The target is a bacterial protein annotated as a family transcriptional regulator.

Target sequence: MSDTRTKILDVAEHLTQLKGFNGFSYLDLADAIGIKNSSIHYHFKAKADLALALVERVHEVQSTALDAFDNTLDTPQQRLQAVADSFQAYIQDEKFCLCGMMAAELQSVSPAVRSHLTLYFKDLQAWLTKQFVAMGETDAQNRALRFVSTAEGSLLLARLEGDPQIVGQALKSFIHG

Starting binder: MSLEEFLARKEKRLKLAKELIKKAKKKGKDERAFRVIEELALYFLNRGMSDEEIEKILEKLIE

All structures and binding changes here are computed predictions, not measurements.

## Variant 1

Q: After mutating L to K at position 3 and L to I at 14, is the binder predicted to bind more or less avidly?

A: Less avidly, it seems, and it cannot be placed reliably. Binder L3 rests against target V11 and A32, a nonpolar patch that probably suits charged lysine poorly. The starting design remains the current lead.

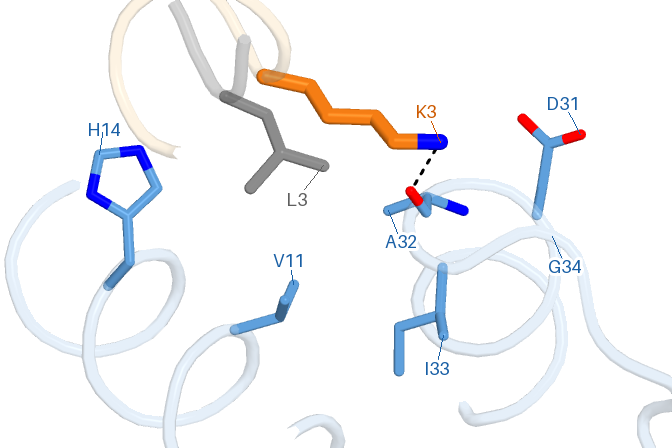
Binder L3K near target V11 and A32, with the old side chain gray, the new orange and target residues blue. Throughout, dashed lines are the polar contacts of just the one model drawn; the text goes by what most predictions agree on, which may be fewer bonds.

## Variant 2

Q: True or false: V to T at position 36 with N to Q at 46 would favor binding.

A: True, as modelled, and both carry forward. Binder T36 still touches target T64. The longer Q46 trades a hydrogen bond to target E13 for bonds to the D10 backbone and K95, possibly anchoring the second helix better.

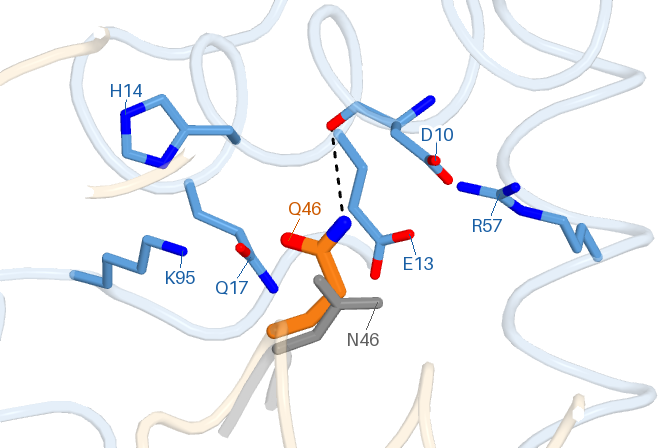
Binder N46Q near target D10, E13 and K95.

## Variant 3

Q: Is binding preserved with F to L at position 6, E to N at 39 and D to L at 51?

A: No, predicted binding is reduced, and the lead stands. In the lead, binder F6 contacts target D10 and H14, and E39 hydrogen-bonds to target T64. Without a dependable model of the variant, the cause is unclear.

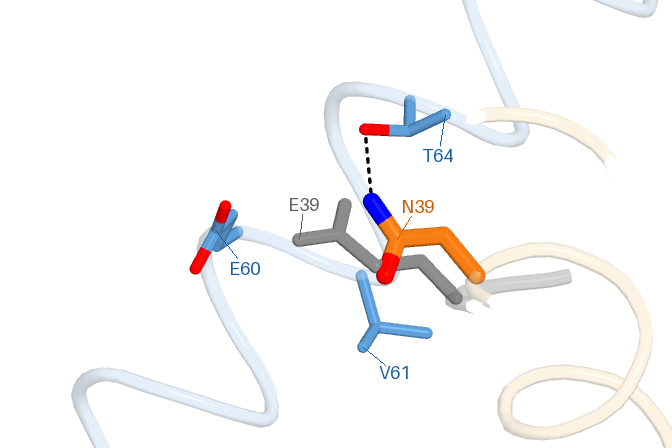
Binder E39N near target E60, V61 and T64.

## Variant 4

Q: After Y to F at position 43 and L to V at 61, is binding more or less avid?

A: More avid, by prediction, so both stay. Binder F43 loses tyrosine's hydrogen bond to target S86 but still lies against V61 and A65, suggesting the ring matters more than the hydroxyl. The binder's own V61 only grazes target T72.

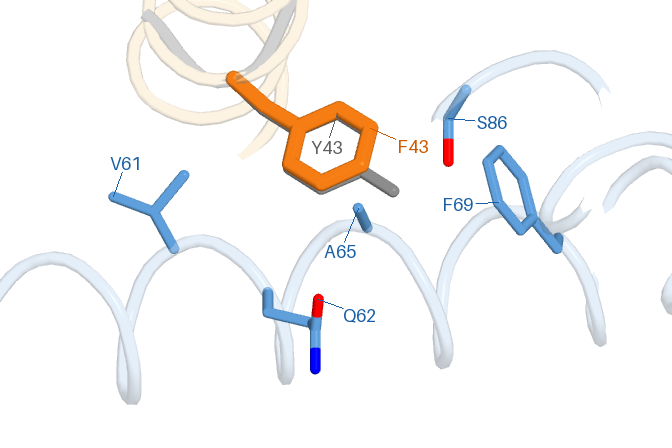
Binder Y43F among target V61, A65 and S86.

## Variant 5

Q: True or false: R to K at position 9, K to Y at 29 and L to I at 42 would favor binding.

A: False; predicted binding falls sharply, with no reliable placement, and the lead stands. Binder R9 forms a salt bridge with target D93 that shorter lysine might not reproduce, though L42, against target R57, changes too.

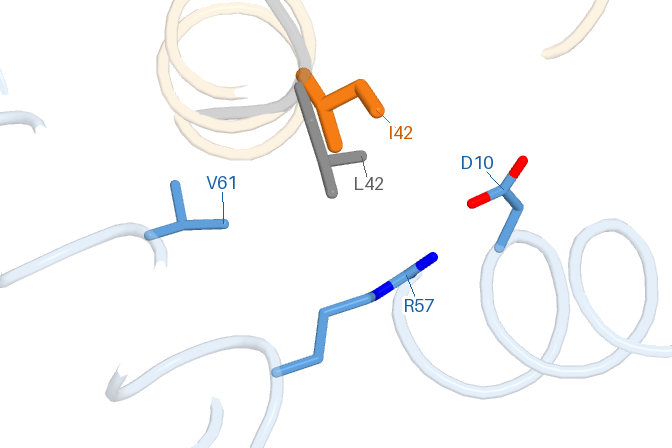
Binder L42I near target R57 and V61.

## Variant 6

Q: Is binding preserved with T to I at position 36 and F to I at 43?

A: No, it is expected to be greatly reduced, and both are dropped. The bound arrangement is uncertain, but branched isoleucine may not cover target V61, Q62, A65 and S86 as the flat ring does. Losing threonine beside target T64 could also contribute.

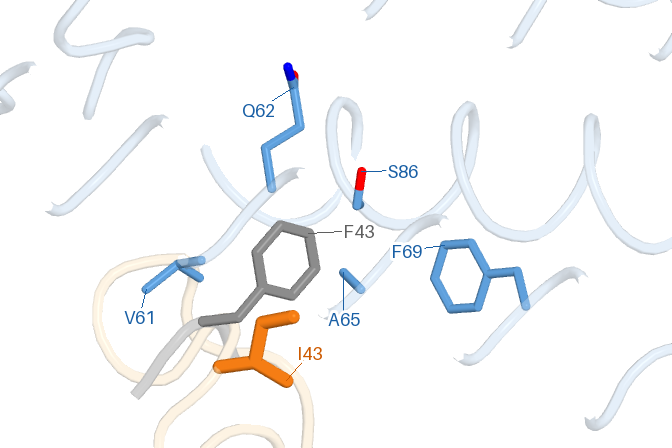
Binder F43I among target V61, Q62, A65 and S86.

## Variant 7

Q: After E to N at position 39, L to I at 42 and I to L at 57, is binding more or less avid?

A: More avid, the model suggests, and all three join the lead. Neutral binder N39 keeps the hydrogen bond to target T64 while removing a negative charge beside E60, plausibly easing repulsion. Binder I42 adds contact with target V61. Both appeared in losing variants, so a group's outcome need not describe each member.

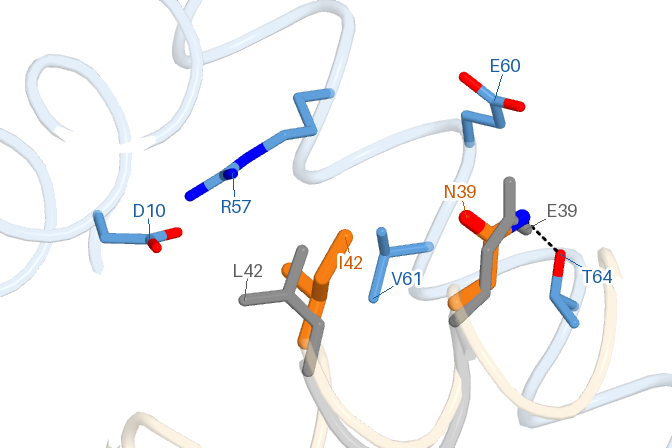
Binder E39N and L42I near target R57, E60, V61 and T64.

## Variant 8

Q: True or false: Q to L at position 46 with R to E at 47 would favor binding.

A: False; computed binding is far weaker, so the lead stands. Leucine's side chain cannot hydrogen-bond, and the links to target D10 and K95 vanish. Binder E47 loses arginine's bonds to target Y90 and the S86 backbone.

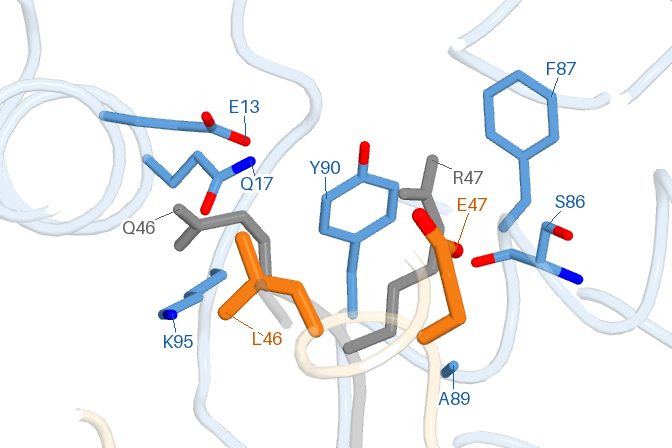
Binder Q46L and R47E near target E13, S86, Y90 and K95.

## Variant 9

Q: Is binding preserved with F to V at position 6, I to V at 42 and K to D at 60?

A: No, it drops steeply in the prediction, and none is kept. No trustworthy complex emerges. All three side chains shrink, perhaps loosening contacts around target H14, R57 and T72, respectively.

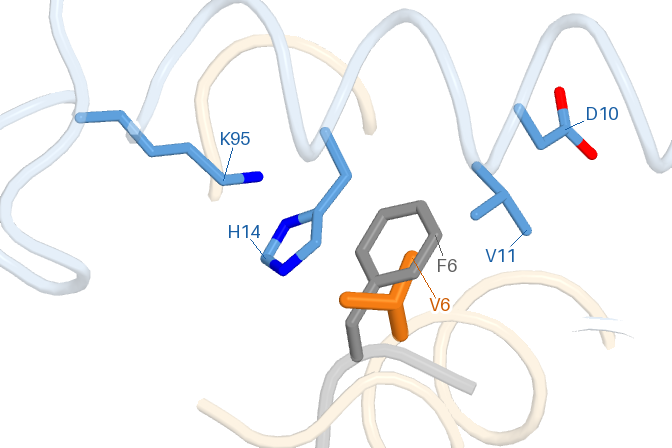
Binder F6V near target D10, V11 and H14.

## Variant 10

Q: After L to V at position 3, A to E at 17 and G to D at 48, is binding more or less avid?

A: More avid, in the model, and all three carry forward. Binder V3 meets both target V11 and A32, where leucine had come to touch only A32. Binder D48 keeps a backbone hydrogen bond to target A89 and adds contact with Q92. Either could help; binder E17 has no steady partner.

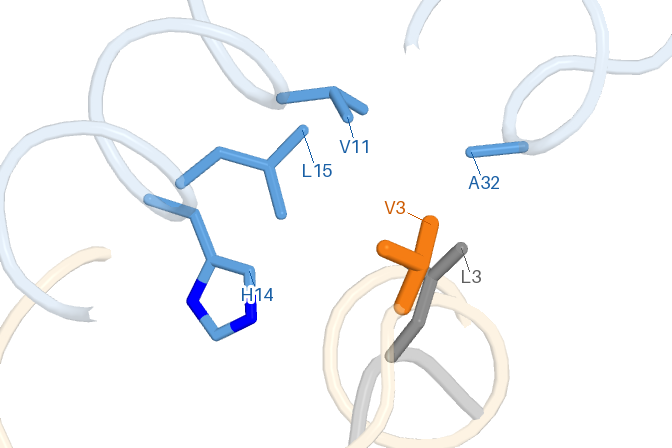
Binder L3V near target V11 and A32.

## Variant 11

Q: True or false: Q to Y at position 46 with D to M at 48 would favor binding.

A: False; a large loss is predicted, and the lead stands. Binder Y46 gains a hydrogen bond to target R57 but forfeits those to K95, while M48 loses the backbone bond to target A89. The new bond apparently does not compensate.

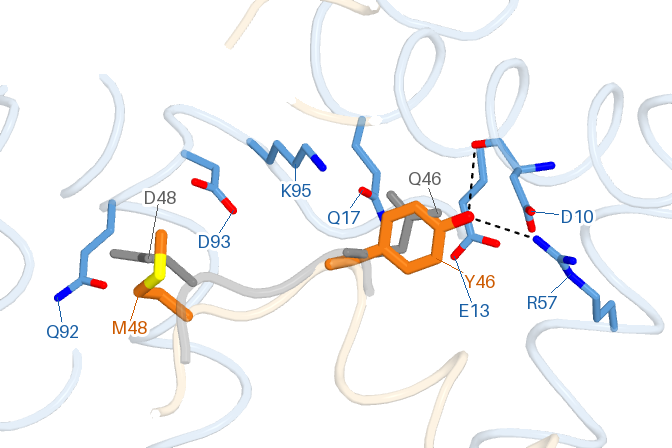
Binder Q46Y and D48M near target R57, Q92 and K95.

## Variant 12

Q: Is binding preserved with F to L at position 6 and L to Y at 20?

A: Preserved and improved, by prediction, so both stay. Binder L6 keeps target V11 and H14 but leaves D10, and Y20 makes no lasting target contact. The contacts do not explain the gain.

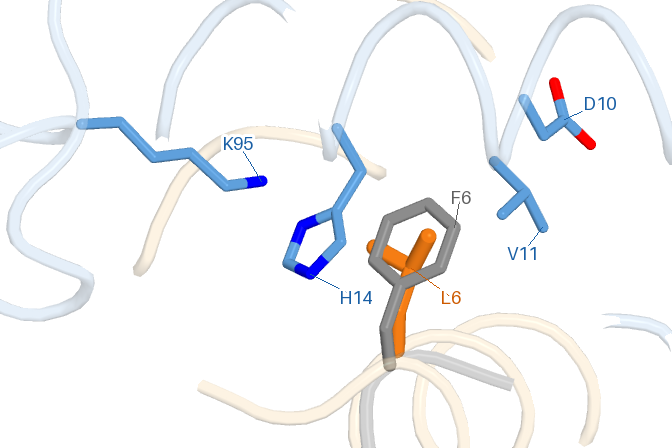
Binder F6L near target D10, V11 and H14.

## Variant 13

Q: After L to V at position 6 and L to Q at 57, is binding more or less avid?

A: Much less avid, as computed, so the lead stands. Binder V6 retains target V11 and H14, but polar Q57 only brushes target T72, where leucine sat snugly. Binder Q46 also loses its bond to target D10, hinting at a wider shift.

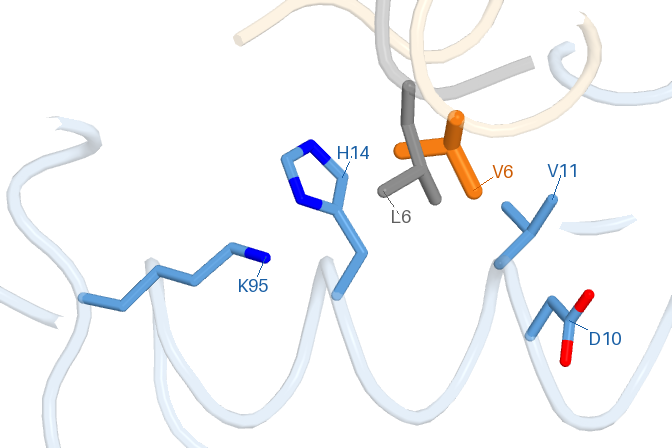
Binder L6V near target D10, V11 and H14.

## Variant 14

Q: True or false: K to N at position 10 with E to D at 59 would favor binding.

A: False; it is expected to disfavor binding, and both are dropped. Short, neutral asparagine loses the salt bridge from binder K10 to target D10. That is the likelier cause, since position 59 has no steady target contact.

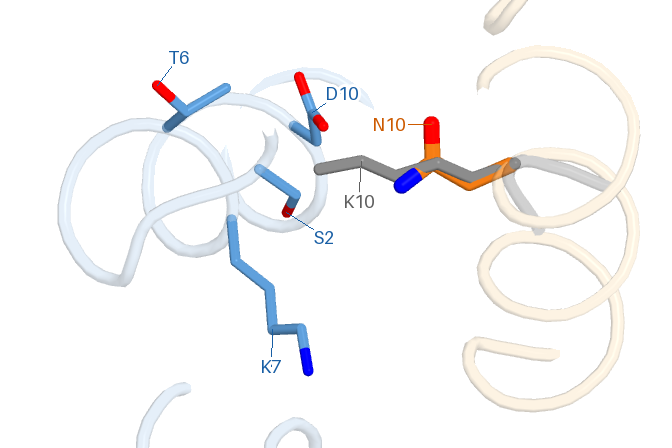
Binder K10N near target S2 and D10.

## Variant 15

Q: Is binding preserved with L to A at position 6 and R to A at 35?

A: No, modelled binding is greatly reduced, and neither is kept. Binder A6 no longer reaches target V11, and A35 gives up arginine's salt bridge with target E60. Either loss could matter.

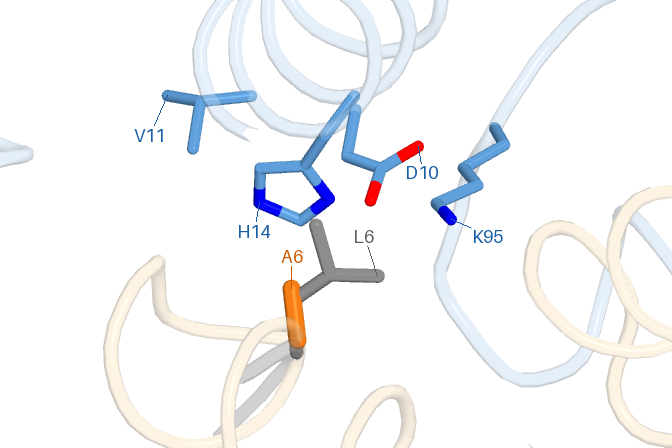
Binder L6A near target V11 and H14.

## Variant 16

Q: After Q to Y at position 46, R to M at 47 and K to L at 60, is binding more or less avid?

A: Far less avid, the prediction says, with no dependable placement, so the lead stands. Replacing binder Q46 and R47 probably disrupts hydrogen bonds to target K95, S86 and Y90, while K60's contact with target T72 is also at risk.

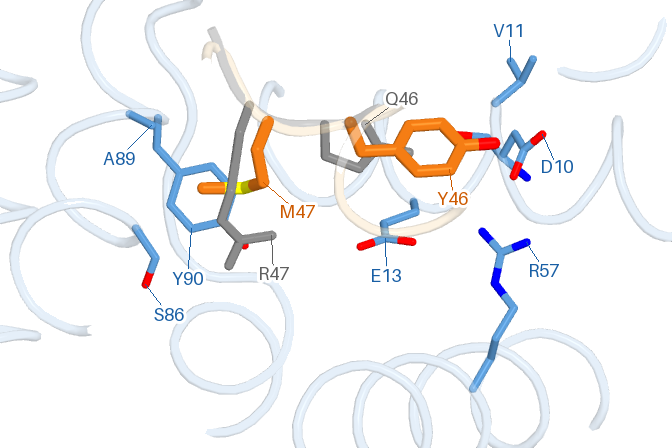
Binder Q46Y and R47M overlaid on the current lead's pose, near target D10, E13, S86 and Y90.

## What the predictions favor

The best design is variant 12, predicted to bind far better than the start: MSVEELLARKEKRLKLEKEYIKKAKKKGKDERAFRTIENLAIFFLQRDMSDEEIEKLLEKVIE

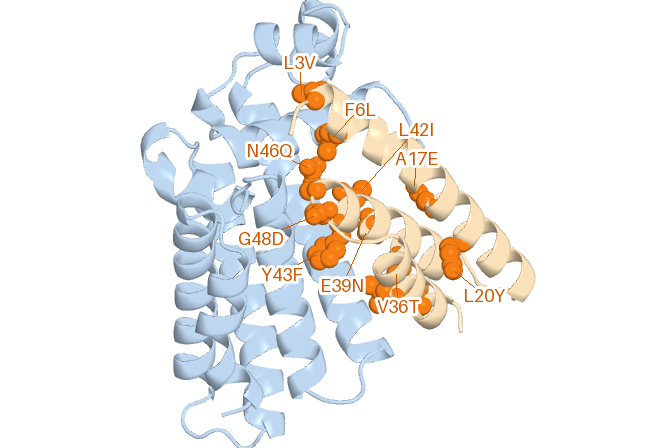
The final complex, with the target pale blue, the binder pale orange and side chains changed from the start as orange spheres.

Mutations always came in groups, so each position's preference is an inference. The predictions favor nonpolar binder residues over the target's nonpolar patches: V3 and L6 at V11, A32 and H14, and I42 and the F43 ring around V61 and A65. Binder L57 adds contact with target T72.

Polar contacts appear equally important. Binder R9, K10 and R35 supply positive charges for target D93, D10 and E60, while neutral N39 hydrogen-bonds to target T64. Binder Q46 links target D10 and K95, R47 bonds to target S86 and Y90, and the D48 backbone meets target A89.

The predictions argue against charge at binder position 3, anything smaller than leucine at 6, losing the ring at 43, removing the salt bridges, or replacing Q46 and R47.